User: The target is 2'-5' RNA ligase: MRTILLFLNNMFISEIEDIRQKHDPLFGLISPHITIVFPFESSISNDELKLHIINVSKPIQNIEIEFTNQITSEREYLFLRVEKGKEQIEELHNILYTGPLLQFLKEDIPYIPHVTVGRKESAELAAEVVKEIPSFHGKLNCVIDRISVERIGENGESIIEFEVPFLKS
The starting design is an 80-residue minibinder: MTREDLKGMTREEQIAAAEKAVKGTKNQLIRFYDLVFGGYGLLVDLAEEAFEESEPLRAHANDLKRQIAQAEALLREVLA

Predicted complex (target, then binder):
Amino acid sequence: MRTILLFLNNMFISEIEDIRQKHDPLFGLISPHITIVFPFESSISNDELKLHIINVSKPIQNIEIEFTNQITSEREYLFLRVEKGKEQIEELHNILYTGPLLQFLKEDIPYIPHVTVGRKESAELAAEVVKEIPSFHGKLNCVIDRISVERIGENGESIIEFEVPFLKS
Amino acid sequence: MTREDLKGMTREEQIAAAEKAVKGTKNQLIRFYDLVFGGYGLLVDLAEEAFEESEPLRAHANDLKRQIAQAEALLREVLA
């Protein structure tokens, strides 16, 4: 079972990590990230998958993103949405879901680029956290410069199978 | 985790190993659910439908739940 992620670890966003430390059971298991291809089970080798990602990402340059300045909730989850750069991330999502990955695309579900920053015991508790956390004062921005393929390790940690950097702009 | 994995350990080592297996496998399930349901975010009802339509995703979650139950049972036996 593999997943394809865009990590924020090339830009440290301490405000996100302050929230995650309090509200995200994943804190310490995986760094802040955007899921670009959801979990899939396949016999595709890492070499074949890497070649696919290299081929479809050739025209794509580093993506400058900026998040919204306020957290939102849905059900028990807390989110921070991408505001600037979301179209480029949406394009990357769509082009990755071609060839050997096309079979895994859920065509009737819209893709909304975001970072999950927490999960509470209930929708009501998640909504309370949103009310308690003020809007961020500064810009929450970073540069996405690579695509990471991961699997979940035995302790829940993120194990990077391989990464594909974008070409420089 | 199986009873065979505990052979040759002291009681204290068996407790630590079983506790680690429970915690680690629960972390795997939480991570997996976050990638599936947190990944769709604002569309959790559609994510639940997509999960239910995917035999590989359901099978993976059920296997983790089974591993948790097995490790918890071993932990209860060692603590008894």
């Amino acid at each position: 079972m593999r997943t394809i992620l865009l990590f924020l670890n090339n830009m440290f966003i301490s405000e996100i990590e302050d929230i995650r430390q309090k509200h995200d059971p994943l804190f310490g298991l995986i760094s802040p990230h955007i899921t670009i291809v959801f979990p899939f089970e396949s016999s595709i080798s890492n070499d074949e998958l890497k070649l696919h990602i290299i081929n479809v990402s050739k025209p794509i340059q580093n993506i400058e993103i900026e998040f919204t300045n306020q957290i939102t909730s849905e059900r028990e989850y807390l989110f921070l949405r991408v505001e600037k750069g979301k179209e480029q991330i949406e394009e990357l999502h769509n082009i990755l879901y071609t060839g050997p990955l096309l079979q895994f695309l859920k065509e009737d579900i819209p893709y909304i680029p975001h970072v999950t920053v927490g999960r509470k015991e209930s929708a009501e508790l998640a909504a309370e956290v949103v009310k308690e956390i003020p809007s961020f004062h500064g810009k929450l921005n970073c540069v996405i410069d690579r695509i990471s393929v991961e699997r979940i390790g035995e302790n829940g940690e993120s194990i990077i199978e391989f990464e594909v950097p974008f070409l420089k702009s | 985790m199986t009873r065979e994995d505990l052979k040759g350990m002291t009681r204290e080592e068996q407790i630590a190993a079983a506790e680690k297996a429970v915690k680690g496998t629960k972390n795997q399930l939480i991570r997996f659910y976050d990638l599936v349901f947190g990944g769709y975010g604002l569309l959790v009802d559609l994510a639940e439908e997509a999960f239910e339509e995917s035999e590989p995703l359901r099978a993976h979650a059920n296997d983790l739940k089974r591993q948790i139950a097995q490790a918890e049972a071993l932990l209860r036996e060692v603590l008894a």
Where do they meet?

Reply: The binder's first helix lies against target Leu26, Pro39 and Ile152, the following loop and second helix reach Ile109 and Arg75, and the third helix touches Met1. All structures and effects on binding here are computed predictions, not measurements.

User: Binder Gln28, in the first helix, rests on target Ile152 through Glu154 and hydrogen-bonds to the Glu154 backbone. Is tyrosine in place of Gln28 predicted to be better, worse or the same?

Reply: Worse. Tyrosine keeps the packing but loses that hydrogen bond, and binder Asn27 loses its own to target Asn155. Glutamine probably suits this exposed backbone better. The start remains the baseline.

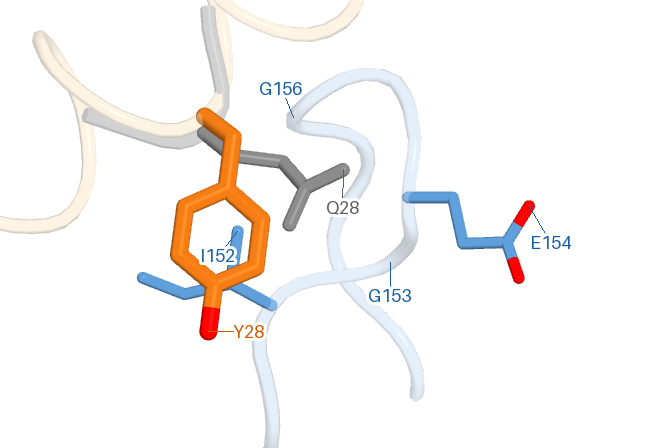
Tyrosine (orange) in place of Gln28 (gray), with target Ile152, Gly153 and Glu154 in blue. Throughout, dashed lines are the polar contacts of just the one model drawn; the text follows the consensus of the predictions, so the two can differ.

User: The next step puts histidine in place of Gln28, glutamine in place of Asp34, serine in place of Gly39 and glycine in place of Val44. Asp34 touches target Leu26, Gly39 grazes Phe38, and Val44 meets Arg75. Is this a poorer predicted binder?

Reply: Yes, a poorer one. Hydrogen bonds form to target Gly153, Asp24 and Thr35, but those to Glu154, Asn155 and Thr116 go. No single swap can be blamed.

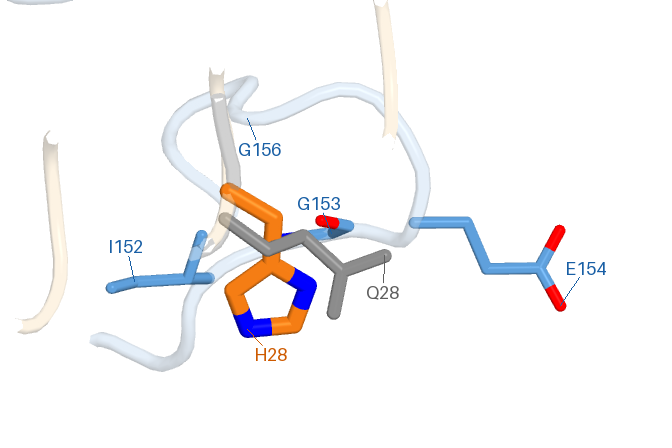
Histidine in place of Gln28, beside target Ile152, Gly153 and Glu154.

User: In the binder's loop, Leu42 leans on target Arg81 and Ile112. Is alanine in place of Leu42 a predicted upgrade?

Reply: No, more of a sidegrade. Alanine hardly reaches either residue, suggesting that this packing contributes little. Leucine stays.

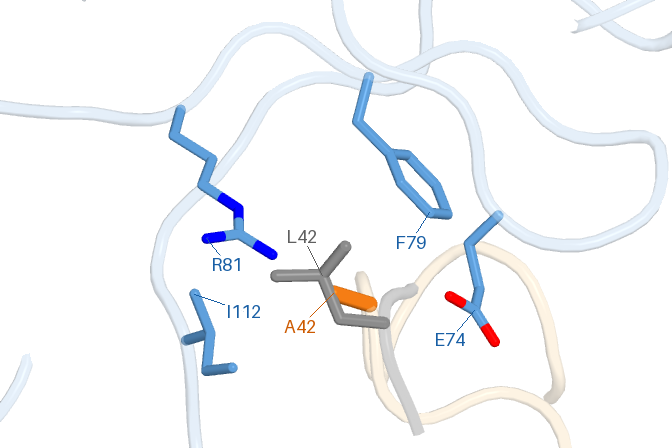
Alanine in place of Leu42, near target Glu74, Phe79, Arg81 and Ile112.

User: Its neighbour Leu43 touches target Pro110 and Ile112. How does asparagine in place of Leu43 compare with the baseline?

Reply: It is predicted to bind better. Asparagine sits against target Ile109 and Pro110 and hydrogen-bonds to the Pro110 backbone, which leucine's side chain cannot do. That may anchor the loop. The swap joins the baseline.

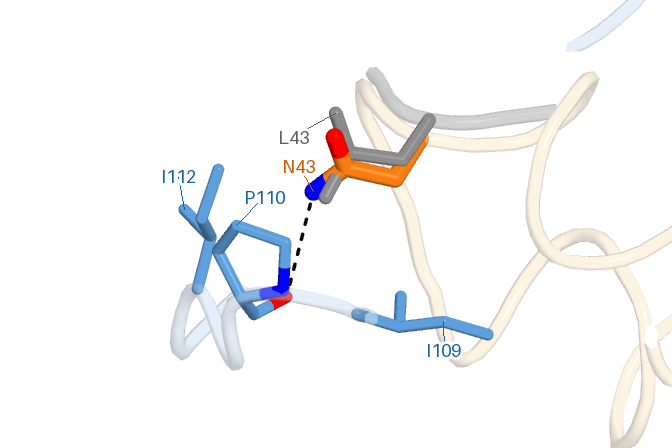
Asparagine in place of Leu43, with target Ile109, Pro110 and Ile112.

User: Phe32, in the binder's first helix, contacts target Met1. Does alanine in place of Phe32 make a poorer binder?

Reply: Yes, far poorer in the prediction. Alanine loses Met1 and only brushes target Ile152. The ring probably supplies important hydrophobic packing, and new polar contacts from binder Asp34 do not compensate.

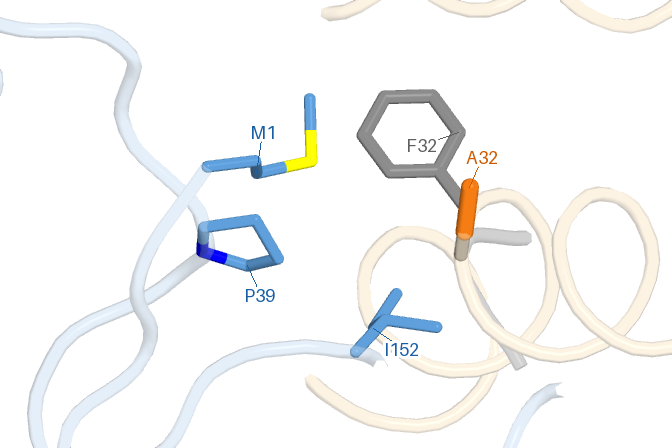
Alanine in place of Phe32, near target Met1, Pro39 and Ile152.

User: A turn along, binder Val36 touches target Pro39. Is tryptophan in place of Val36 an upgrade?

Reply: Yes, a predicted upgrade. Tryptophan keeps Pro39 and adds target Phe38 and Lys106, so its broad ring seems to cover surface that valine cannot reach. It is carried forward with Asn43.

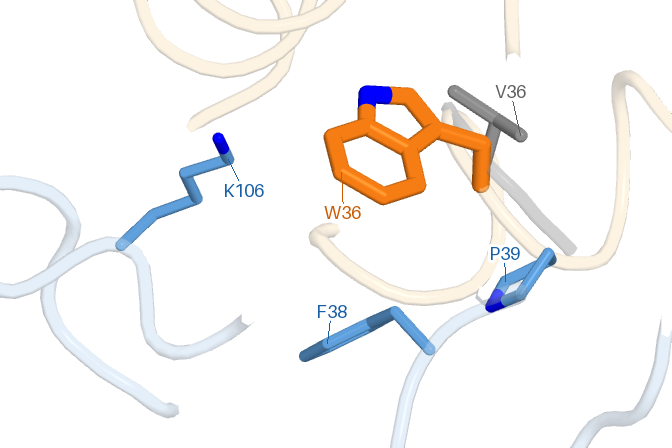
Tryptophan in place of Val36, with target Phe38, Pro39 and Lys106.

User: Binder Gly39, late in that helix, just skims target Thr35, Phe38, His114 and Thr116. Is tryptophan in place of Gly39 better, worse or the same?

Reply: Far worse, as modelled. The ring meets target Phe38 and Tyr111, but binder Trp36 loses target Pro39, and other contacts along the helix go too. There is probably too little room for such bulk.

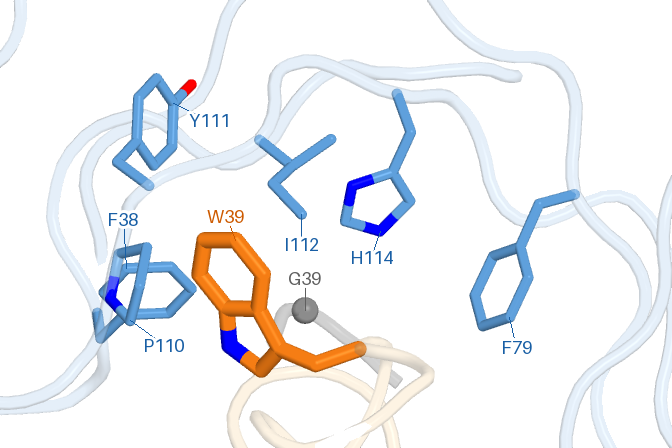
Tryptophan in place of Gly39, with the old binder overlaid on the new pose near target Phe38, Tyr111 and His114.

User: The backbone of binder Gly38 hydrogen-bonds to target His114 and Thr116. Does alanine in place of Gly38 weaken predicted binding?

Reply: No, it is about equivalent. Alanine packs against target Tyr77 and Thr116 and keeps the His114 bond, but loses the one to Thr116. Gain and loss may cancel, and the baseline keeps glycine.

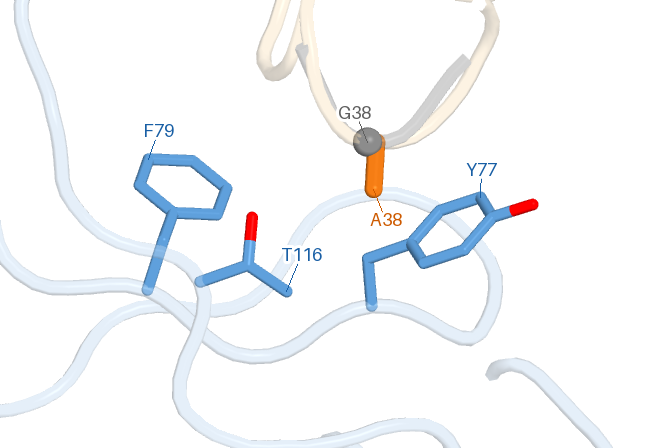
Alanine in place of Gly38, beside target Tyr77, Phe79 and Thr116.

User: Now take tryptophan in place of each of Arg31, Tyr40 and His60, plus methionine in place of Glu48. Binder Arg31 and Glu48 form salt bridges with target Glu150 and Arg75, Tyr40 touches Phe38 and Ile109, and His60 touches Met1. Is this an upgrade?

Reply: No, a large predicted downgrade. Both salt bridges vanish, and Met48 finds no lasting contact. Trp31 hydrogen-bonds to target Glu150 but leaves Leu26, Leu29 and Ile30. The added bulk may fit poorly, though the swaps' effects cannot be separated.

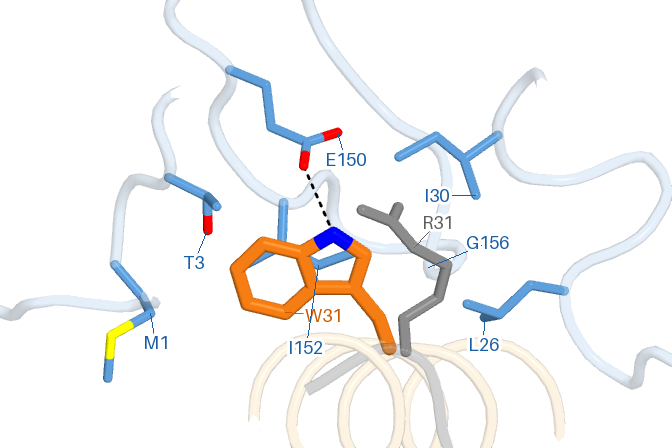
Tryptophan in place of Arg31, among target Met1, Leu26, Glu150 and Ile152.

User: Besides its salt bridge, first-helix Arg31 lies along target Leu26, Leu29, Ile30 and Ile152 and bonds to the Gly156 and Glu157 backbone. How does threonine in place of Arg31 fare alone?

Reply: About the same, by prediction. Threonine retains target Leu26, Ile152 and the Gly156 hydrogen bond, which suggests that the salt bridge is dispensable. Arginine stays in the baseline.

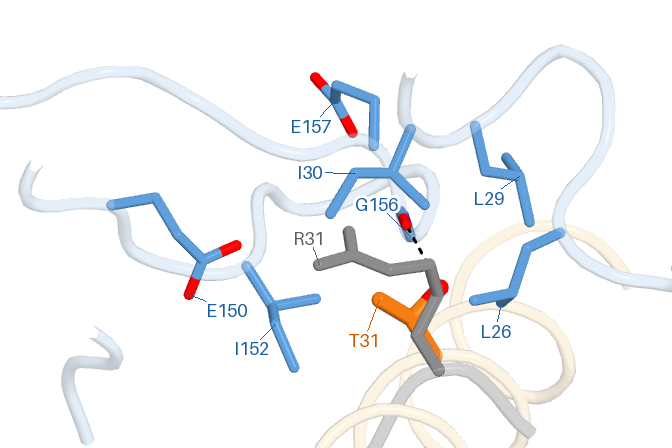
Threonine in place of Arg31, with target Leu26, Glu150, Ile152 and Gly156.

User: This step combines histidine in place of Gln28, phenylalanine in place of Arg31, leucine in place of Asp34 and tyrosine in place of Leu35. Together the old residues cover target Leu26, Pro39, Glu150, Ile152 and Glu154. Is the variant a poorer binder?

Reply: Yes, it is predicted to be far poorer. The binder shifts position, Leu34 only grazes target Tyr77, and the other three hold no stable contact. Changing so much of one helical face probably spoils its fit.

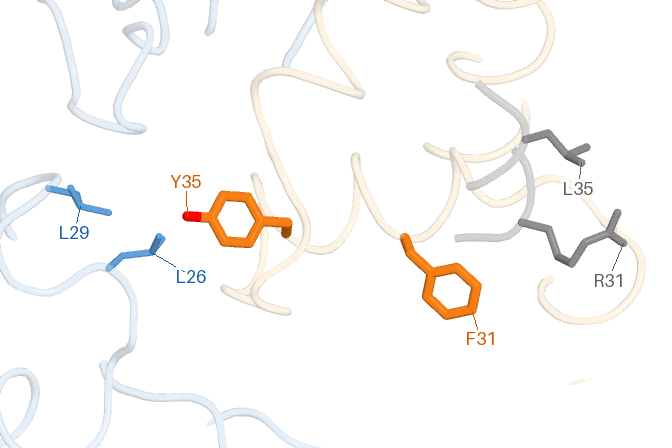
Phenylalanine in place of Arg31 and tyrosine in place of Leu35, with the old binder overlaid on the new pose near target Leu26 and Leu29.

User: Binder Leu35 nestles among target Thr3, Leu5, Pro39 and Ile152. Is phenylalanine in place of Leu35 an upgrade?

Reply: No, a predicted downgrade. The ring keeps those partners and adds target Ile30, His33 and Glu150, so the contacts alone do not explain it. It may crowd a space that leucine already fills.

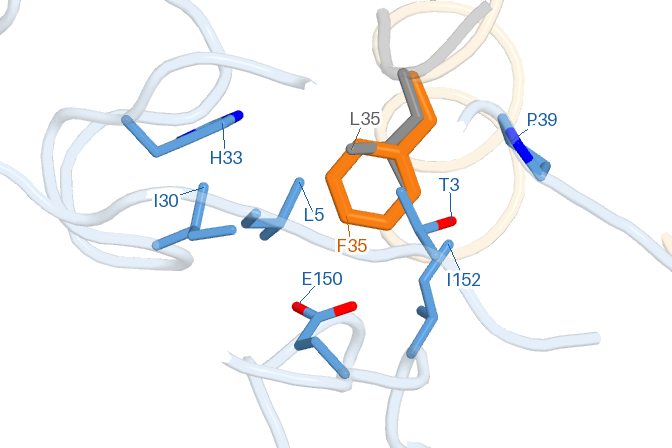
Phenylalanine in place of Leu35, among target Thr3, Leu5, His33, Pro39 and Ile152.

User: In the baseline, binder Phe32 rests on target Met1 and Pro39. Is tryptophan in place of Phe32 better, worse or the same?

Reply: Worse, in the prediction. Tryptophan touches the same pair, but binder Leu35 loses target Leu5 and binder Leu57 loses Met1. The larger ring may push its neighbours off the surface.

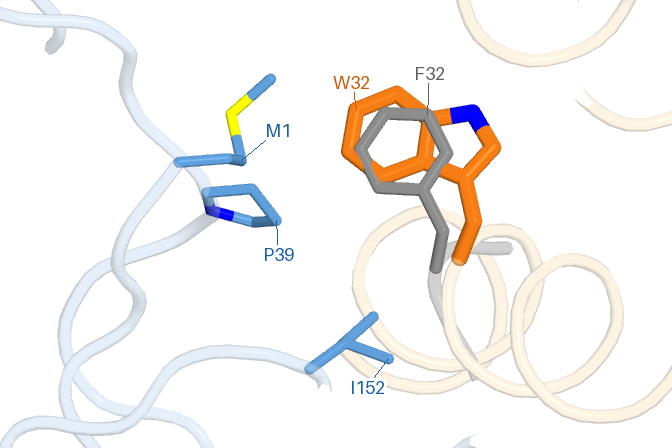
Tryptophan in place of Phe32, beside target Met1, Pro39 and Ile152.

User: Consider histidine in place of Arg31, alanine in place of Gly38, aspartate in place of Leu42 and tyrosine in place of His60. Their present target partners include Glu150, His114, Ile112 and Met1, respectively. Is this a poorer binder?

Reply: No, it is predicted to be better, and it becomes the baseline. His31 hydrogen-bonds to target Glu150 and the Gly156 backbone while touching Leu26 and Ile152. Ala38 meets target Tyr77 and Thr116, and Tyr60 stays on Met1. Asp42 forms a salt bridge with target Arg81, though near the like-charged Glu74. That bridge may help, but no swap can be credited alone.

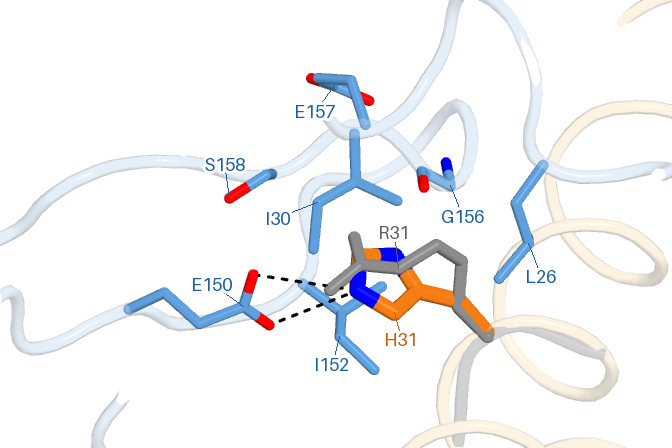
Histidine in place of Arg31, with target Leu26, Glu150, Ile152 and Gly156.

User: Binder Ala18, earlier in the first helix, has no consistent target contact. Is leucine in place of Ala18 an upgrade?

Reply: No, a predicted sidegrade. Leucine makes no lasting contact either, presumably being too far from the interface. Alanine stays.

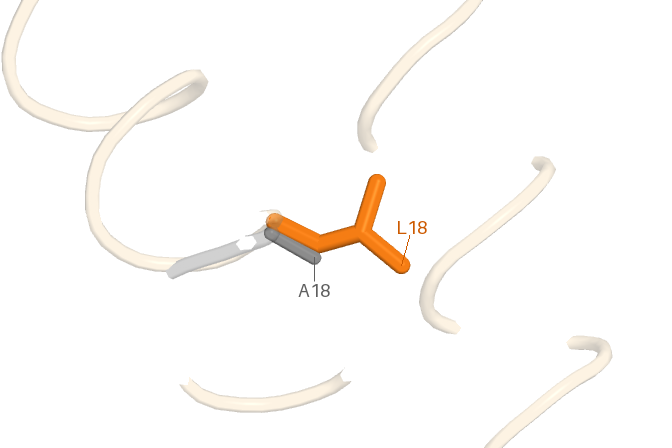
Leucine in place of Ala18, with no target residue near enough to draw.

User: Which design comes out best?

Reply: The one carrying His31, Trp36, Ala38, Asp42, Asn43 and Tyr60. It has a confidently modelled interface and is predicted to bind far better than the start.
Its sequence is: MTREDLKGMTREEQIAAAEKAVKGTKNQLIHFYDLWFAGYGDNVDLAEEAFEESEPLRAYANDLKRQIAQAEALLREVLA

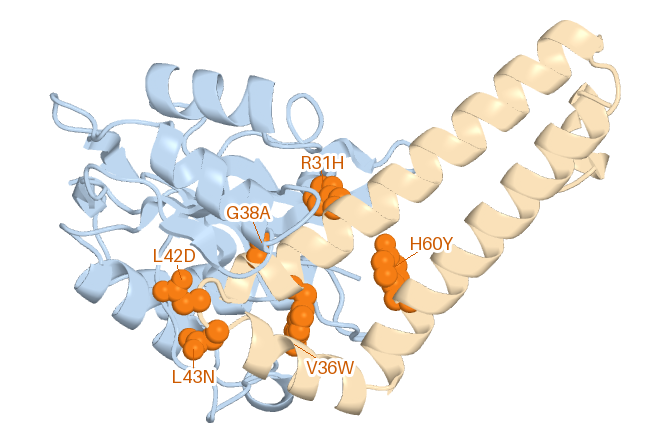
The final complex, with the target pale blue, the binder pale orange and the changed side chains as orange spheres.

User: What does this target want from a binder?

Reply: The predictions favor a closely fitted hydrophobic core on the first helix: phenylalanine at binder position 32 and leucine at 35, against target Met1, Pro39 and Ile152, and a broad aromatic at 36 reaching Phe38 and Lys106. On either side, they favor amides that hydrogen-bond to target backbone, glutamine at 28 and asparagine at 43.

Position 31 accepts arginine, threonine or histidine, all of which keep target Leu26, Ile152 and the Gly156 bond. Position 38 takes glycine or alanine, and 42 tolerates a small residue or, in combination, an acidic one. The predictions argue against bulk at 39, aromatics at 28 or 35, a much smaller or larger residue at 32, and remaking the central helical face all at once.